# Mutating a minibinder against a winged helix protein

The target was a winged helix DNA-binding domain-containing protein from Sulfolobaceae: MKCLEDEFKDFMDLVKSPVFSSSARVGILLVLLGVDKITFTDLLRSVDIPKSSLYVHLKVLEENQVITIKDVITLTRPRTIIQITPKGKEMVERYFSLFEAQMRKGDKSDSKGRDISFQT

The starting design was a minibinder of 67 residues: ESLSASDFRKALRLLKKLKNKRILLKLFRAFVNIGDDPPDMFFGIFKVMISMLDELEAEAEEEEEEQ

Folding the sequences together gives this model.
Amino acid sequence: MKCLEDEFKDFMDLVKSPVFSSSARVGILLVLLGVDKITFTDLLRSVDIPKSSLYVHLKVLEENQVITIKDVITLTRPRTIIQITPKGKEMVERYFSLFEAQMRKGDKSDSKGRDISFQT
Amino acid sequence: ESLSASDFRKALRLLKKLKNKRILLKLFRAFVNIGDDPPDMFFGIFKVMISMLDELEAEAEEEEEEQ
Repeated sequence: MKCLEDEFKDFMDLVKSPVFSSSARVGILLVLLGVDKITFTDLLRSVDIPKSSLYVHLKVLEENQVITIKDVITLTRPRTIIQITPKGKEMVERYFSLFEAQMRKGDKSDSKGRDISFQT
Repeated sequence: ESLSASDFRKALRLLKKLKNKRILLKLFRAFVNIGDDPPDMFFGIFKVMISMLDELEAEAEEEEEEQ
């Protein structure tokens, strides 16, 4: 079964993933964890990056099966819907859980208990 | 200002329960501005999450009152 050393290895594997190697992609997944789905236009309007750059981030996430991208035809122009997958929810929740564990070791350690960290 | 893992965990819990698109997109904008260099990215994410804690708490309280 999993032990603390396996959790550290899992975190390192996640950090090496193309999914989590960009602050923009981490942010996209955080948004989707909350709202489940959102339009490309809403994402683009919230940031000052080129449309093509945002699209590349989304394609990386889609290629890793953490989101789906669906084009819906409207009256005048297509609308692009971005939605997180169950795999994506699991991955981003695990990322932040392991992220928090890394930070806890540097905060405080006052009483007994198992105080396990990256390296002492 | 002090940063702590307990504040980060609280911010993360509030974020997971909060469905406010406006707040989430504000976080996204802040994350994009962190950059991708691993040491700075890691600590930048930590700092942004903690810096948003007061806003997350206030918005969560407003949503509960509206229900």

The site was largely helical. Binder helices 1 and 3 lay against target Phe96, Phe99 and Met103, while helix 2 covered a surface including target Gly27, Val31 and Val47. At one edge, the binder met target Ser21, Ser22 and Ser23.

All structures and outcomes here were computed, and none was tested by experiment. Each trial mutated the working design, meaning the best binder so far.

## Trial 1

After mutation of leucine 25 to phenylalanine and arginine 29 to tyrosine, predicted affinity was far lower. Binder Leu25 had nestled among target Val31, Ile38, Leu43 and Ser46, while binder Arg29 hydrogen-bonded to the backbone of target Ser46 and paired with target Asp48. The variant could not be placed reliably. Crowding by the rings or loss of the polar bonds may have contributed.

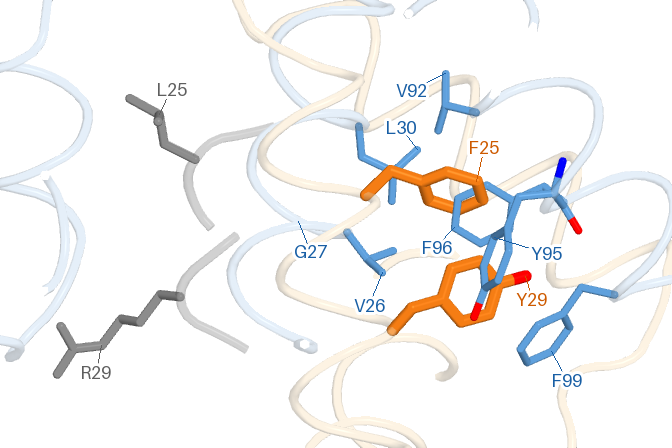
Leucine 25 to phenylalanine and arginine 29 to tyrosine, overlaid on the earlier pose, with old side chains gray, new ones orange and target residues, including Leu30 and Phe96, blue. Throughout, dashed lines are the polar contacts of just the one model drawn; the discussion ignores those that don't recur across predictions.

## Trial 2

Relative to the working design, mutating lysine 21 to arginine and phenylalanine 43 to methionine made the modelled interaction much weaker. Binder Lys21 had touched target Ile38 and formed a salt bridge with target Asp42; binder Phe43 had only grazed target Met103. Neither replacement held a contact, and the binder shifted, losing helix 1 packing against target Glu100, Met103 and Arg104. Why such mild mutations moved it was unclear.

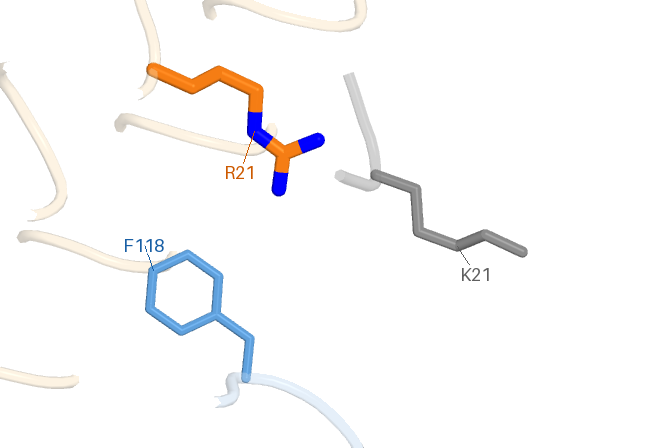
Lysine 21 to arginine, with target Phe118 and the old binder overlaid on the new pose.

## Trial 3

With phenylalanine 31 mutated to isoleucine, the variant was expected to bind about as well as the working design. The ring had covered target Val26, Gly27 and Leu30. Isoleucine packed against target Ser23 and Gly27 and kept the backbone hydrogen bond to Ser23, so a smaller hydrophobic residue apparently sufficed. It was not adopted.

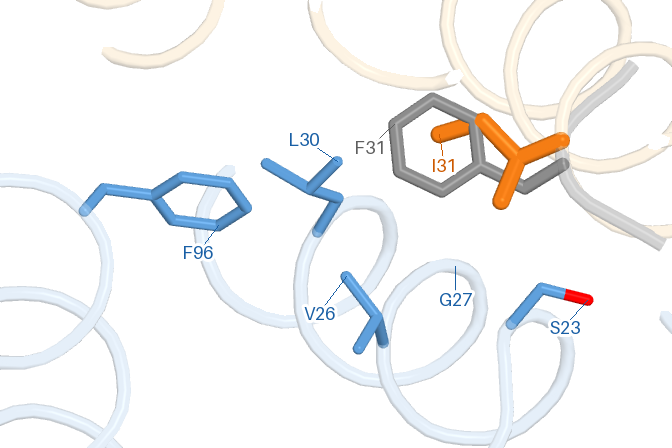
Phenylalanine 31 to isoleucine, beside target Ser23, Val26, Gly27 and Leu30.

## Trial 4

Predicted affinity fell sharply after mutation of leucine 24 to alanine and phenylalanine 28 to glutamate. Binder Leu24 had rested on target Val31 and Gly34, and binder Phe28 had filled a patch formed by target Ala24, Gly27, Ile28, Val31, Leu43 and Val47. No dependable pose emerged. Burying a charge there would probably be costly, although the shortened leucine could also have mattered.

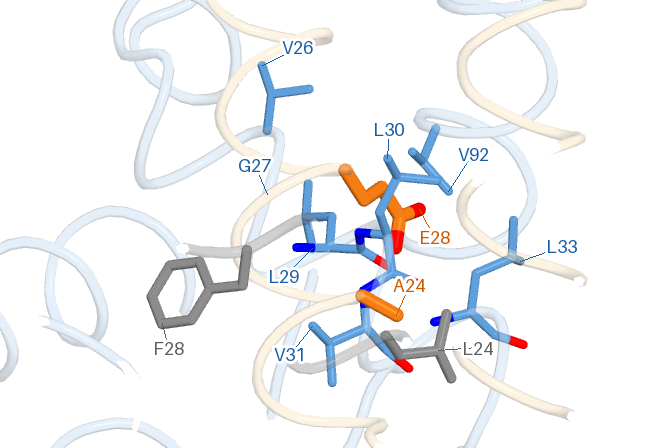
Leucine 24 to alanine and phenylalanine 28 to glutamate, overlaid on the earlier pose with target Gly27, Leu30 and Val31.

## Trial 5

Mutating phenylalanine 42 to methionine left the modelled interaction about as strong as the working design's. Methionine still reached target Phe11 and Phe99, though no longer Gln102 or Met103. Its flexible, nonpolar chain seemed an adequate substitute, but phenylalanine was retained.

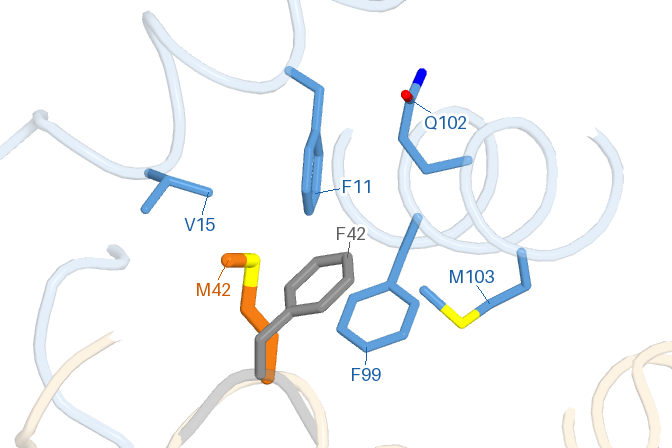
Phenylalanine 42 to methionine, with target Phe11, Phe99, Gln102 and Met103.

## Trial 6

Given the mutation of leucine 12 to phenylalanine, the variant was expected to surpass the working design in binding. Leucine had reached only target Phe96 from helix 1, whereas the ring also met target Leu30, Leu33 and Glu93. It probably filled the space between these target helices more completely. The mutation was carried forward.

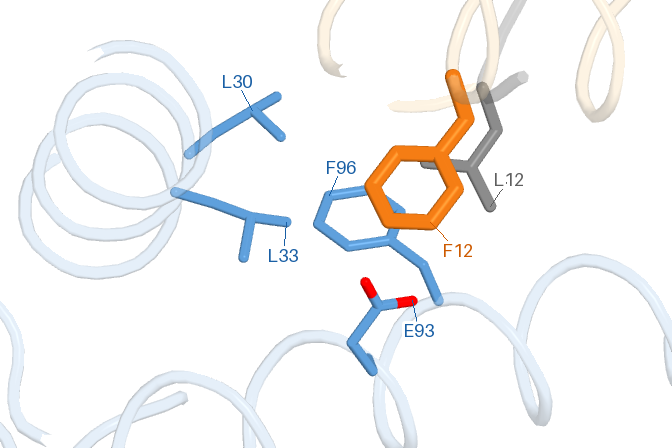
Leucine 12 to phenylalanine, among target Leu30, Leu33, Glu93 and Phe96.

## Trial 7

Following mutation of leucine 24 to lysine and valine 32 to tryptophan, computed affinity was far lower. In helix 2, binder Leu24 had contacted target Val31 and Gly34, and binder Val32 had fitted against target Ala24 and Val47. The binder moved, and neither new residue found a lasting partner. Added charge at one nonpolar spot and added bulk at the other were both plausible causes.

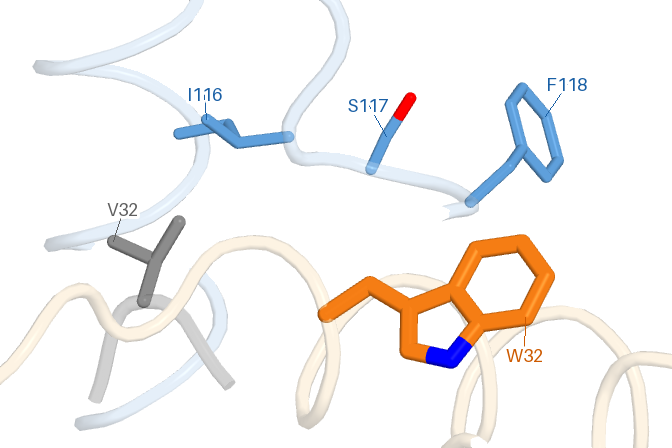
Valine 32 to tryptophan, with target Ile116, Ser117 and Phe118 and the old binder overlaid on the new pose.

## Trial 8

Against the working design, mutating lysine 21 to arginine and phenylalanine 46 to leucine made little difference to predicted binding. Arginine preserved the contact with target Ile38 and the salt bridge to Asp42, while leucine, in helix 3, still lay on target Phe99 and Met103. Neither was kept, but the result suggested that arginine alone did not explain trial 2.

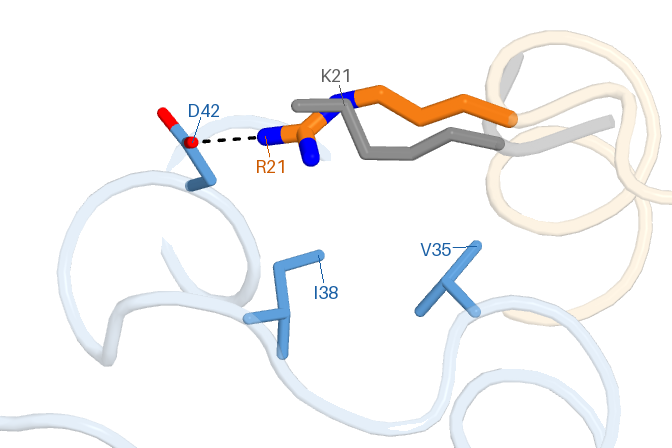
Lysine 21 to arginine, near target Val35, Ile38 and Asp42.

## Trial 9

With methionine 41 mutated to glutamine, the variant was expected to bind far less well than the working design. This helix 3 methionine had lain along target Ser21, Ser22 and Ser23. Its packing may have mattered in this design, but the variant's placement was too uncertain to show what the more polar glutamine did.

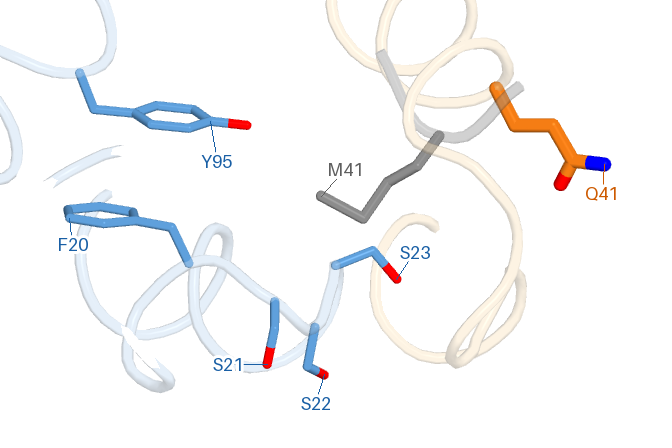
Methionine 41 to glutamine, overlaid on the earlier pose beside target Ser21, Ser22 and Ser23.

## Trial 10

Predicted affinity was essentially unchanged after mutation of leucine 3 to arginine and phenylalanine 43 to tryptophan. Binder position 3, in a loop, had no persistent contact in either form. Binder position 43 exchanged target Phe118 for Met103, apparently an even trade. The working design stayed as it was.

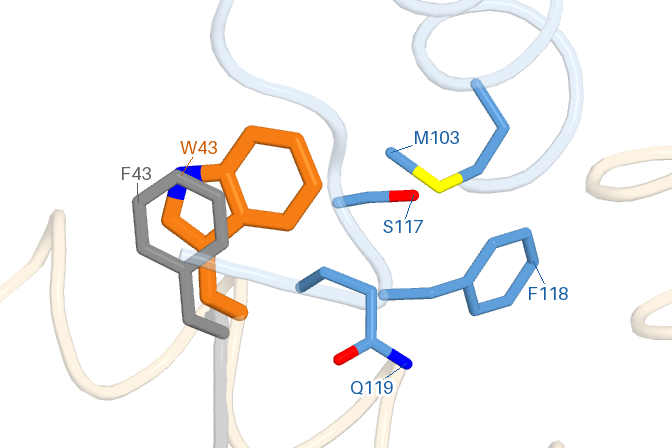
Phenylalanine 43 to tryptophan, with target Met103 and Phe118.

## Trial 11

Mutating leucine 24 to phenylalanine and phenylalanine 28 to serine greatly weakened the modelled interaction. Binder Phe24 maintained the contacts with target Val31 and Gly34, but binder Ser28 merely brushed the patch that the ring had filled. Together with trial 4, this pointed to a need for hydrophobic bulk at binder position 28, although neither trial isolated it.

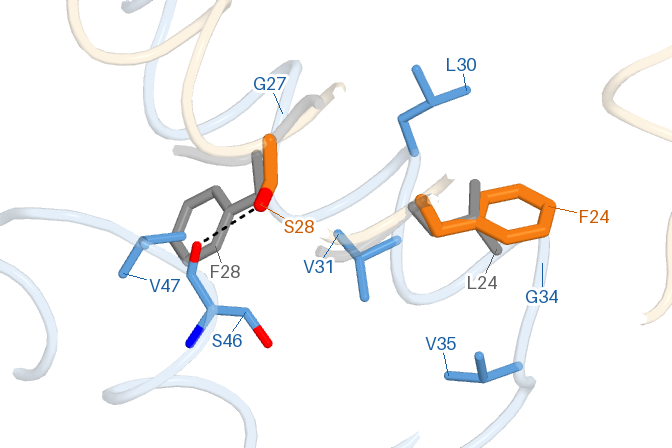
Leucine 24 to phenylalanine and phenylalanine 28 to serine, with target Gly27, Val31, Gly34 and Val47.

## Trial 12

Given the mutation of phenylalanine 46 to alanine, binding was expected to fall far short of the working design's. The ring had rested against target Phe99 and Met103, and without it no reliable arrangement was found. Lost hydrophobic packing was a possible explanation, at least in this sequence background.

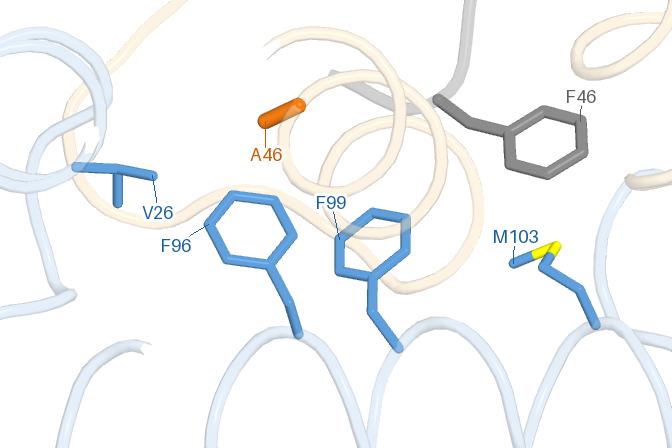
Phenylalanine 46 to alanine, overlaid on the earlier pose near target Phe99 and Met103.

## Trial 13

After mutation of arginine 29 to glutamate and phenylalanine 46 to leucine, computed affinity was much lower. The variant had no trustworthy pose. Because the leucine had been tolerated in trial 8, glutamate was the likelier cause: it would put a negative charge near target Asp48, formerly the arginine's salt-bridge partner.

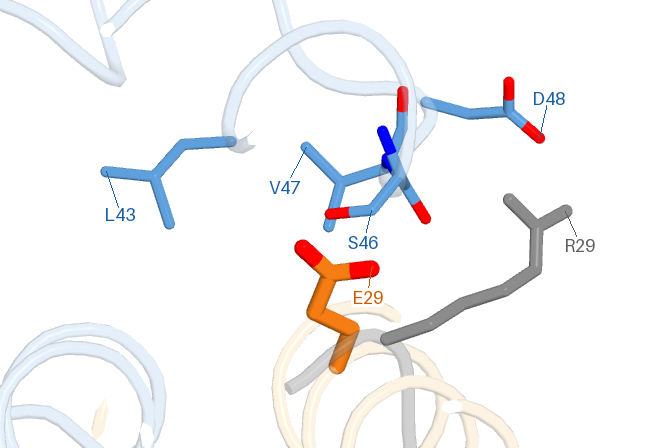
Arginine 29 to glutamate, overlaid on the earlier pose near target Ser46 and Asp48.

## Trial 14

Relative to the working design, mutating lysine 21 to glutamate and phenylalanine 46 to alanine made the predicted interaction stronger. Binder Glu21 packed against target Val35 instead of Ile38, and a like-charge approach replaced the salt bridge to target Asp42. Binder Ala46 still touched target Phe99 and Met103. Elsewhere, binder Ile34 gained a backbone hydrogen bond to target Ser23, binder Phe42 gained target Gln102 and Met103, and binder Arg29 lost its salt bridge.

Both mutations were carried forward. Only the glutamate distinguished this variant from that of trial 12, yet its contacts did not explain the reversal.

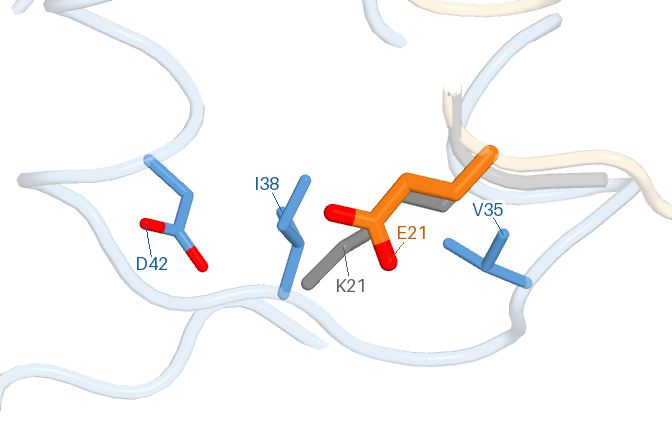
Lysine 21 to glutamate, near target Val35, Ile38 and Asp42.

## Trial 15

With methionine 41 mutated to glutamine, the variant was expected to roughly equal the new working design in binding. Glutamine replaced packing along the target serines with a hydrogen bond to the backbone of target Phe20. Backbone bonding to target Ser23 passed from binder Phe31 and Ile34 to binder Gly35. The mutation was not kept, but the contrast with trial 9 suggested that its effect depended on the rest of the binder.

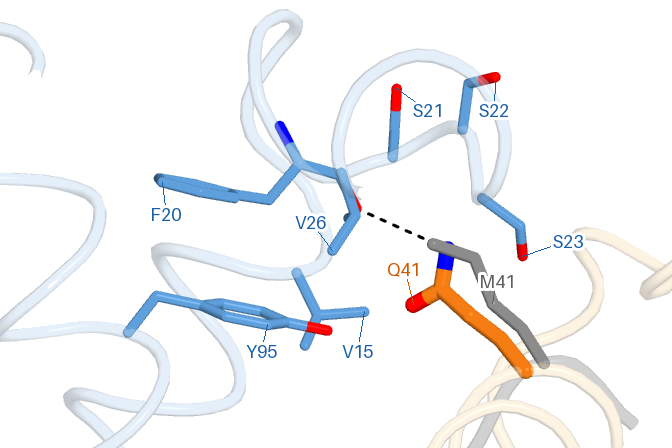
Methionine 41 to glutamine, beside target Phe20 through Ser23.

## Trial 16

Predicted affinity stayed about the same after mutation of phenylalanine 42 to glutamate. The new side chain retained target Phe99 but gave up Phe11, Gln102 and Met103. As in trial 5, the ring seemed less important than its contacts implied, though it remained in the working design.

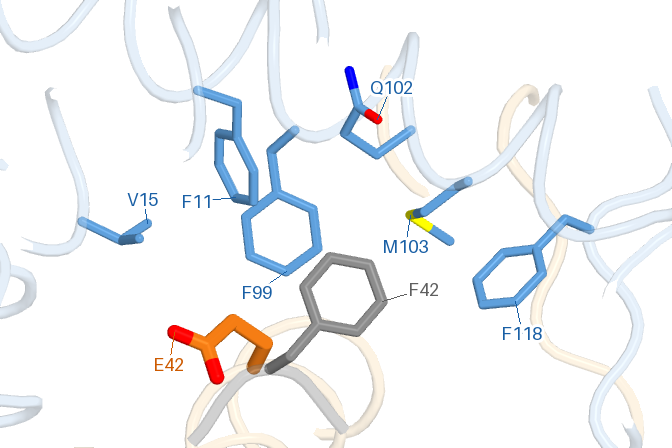
Phenylalanine 42 to glutamate, with target Phe11, Phe99, Gln102 and Met103.

## Trial 17

Mutating arginine 29 to lysine and methionine 41 to glutamine made the modelled interaction neither clearly stronger nor weaker. Lysine, like arginine, only skimmed target Ser46 and Val47, while glutamine hydrogen-bonded to the backbone of target Phe20 and Ser21. These bonds may have offset the lost methionine packing. Neither mutation was adopted.

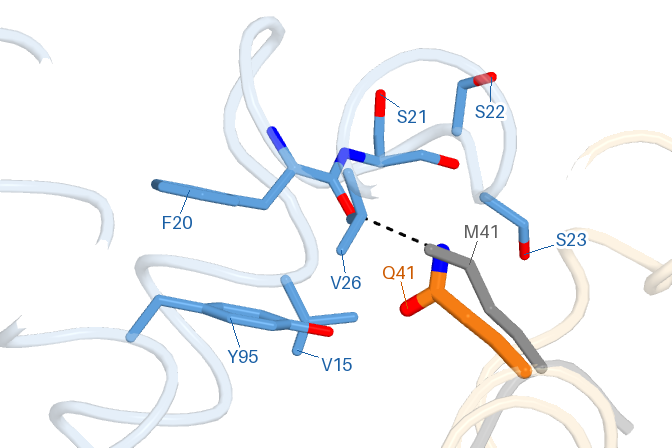
Methionine 41 to glutamine, with target Phe20, Ser21 and Ser23.

## Trial 18

Given the mutations of leucine 25 to arginine and phenylalanine 43 to glutamine, the variant was expected to fall short of the working design in binding. Arginine formed a salt bridge with target Asp42 but abandoned target Val31 and Ile38, and glutamine scarcely reached target Phe118. The new charge pair apparently did not repay the nonpolar packing lost across both positions.

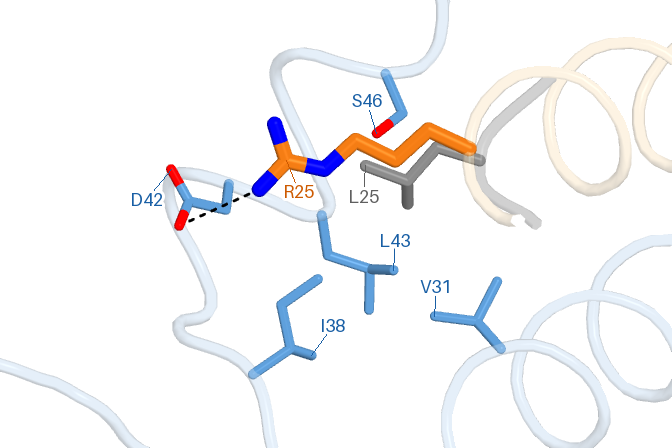
Leucine 25 to arginine, among target Val31, Ile38, Asp42 and Ser46.

## Trial 19

Following mutation of phenylalanine 8 to isoleucine and phenylalanine 31 to glutamine, predicted affinity was far lower. Binder Phe8, in helix 1, had contacted target Phe96, Phe99, Glu100 and Met103, and binder Phe31 had covered target Val26, Gly27 and Leu30. The variant could not be positioned with confidence. Removing both rings probably loosened both patches, but their contributions could not be separated.

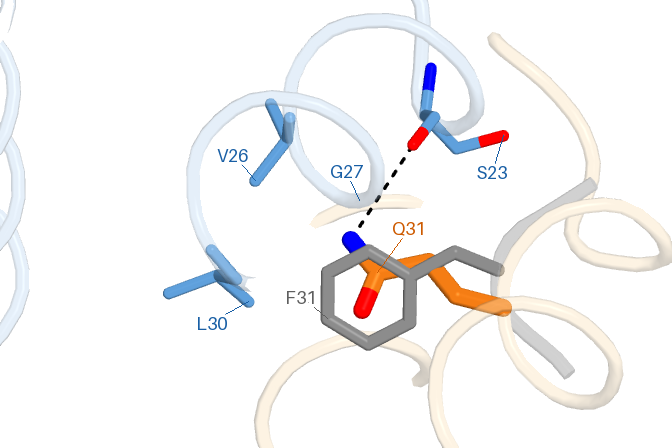
Phenylalanine 31 to glutamine, overlaid on the earlier pose beside target Ser23, Val26, Gly27 and Leu30.

## The final design and the target's preferences

The best design overall came from trial 14: ESLSASDFRKAFRLLKKLKNERILLKLFRAFVNIGDDPPDMFFGIAKVMISMLDELEAEAEEEEEEQ

It combined leucine 12 to phenylalanine, lysine 21 to glutamate and phenylalanine 46 to alanine. Its interface was modelled with confidence, and it was predicted to bind far better than the starting design.

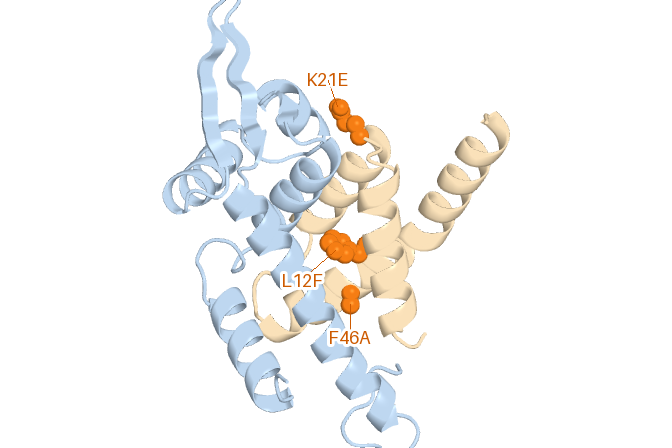
The final complex, with the target pale blue, the binder pale orange and the mutated side chains as orange spheres.

The predictions favored a broad hydrophobic face. On binder helix 1, this meant Phe8 against target Phe96 and Phe99, and Phe12 reaching target Leu30 and Leu33; the latter was the only mutation to improve the working design by itself. On helix 2, they favored a large nonpolar residue at binder position 28, flanked by leucines at 24 and 25, phenylalanine or isoleucine at 31, and a compact valine at 32. Charged or small polar residues along this face, extra bulk at 25 or 32, and glutamate at 29 appeared best avoided, although that evidence came from paired mutations.

Binder helix 3 allowed more variety. Position 42 accepted methionine or glutamate, but glutamine at 41 was tolerated only in the final background, and alanine at 46 only alongside glutamate at 21. The predictions therefore favored preserving the hydrophobic face of helices 1 and 2 and keeping binder Glu21 and Ala46 together.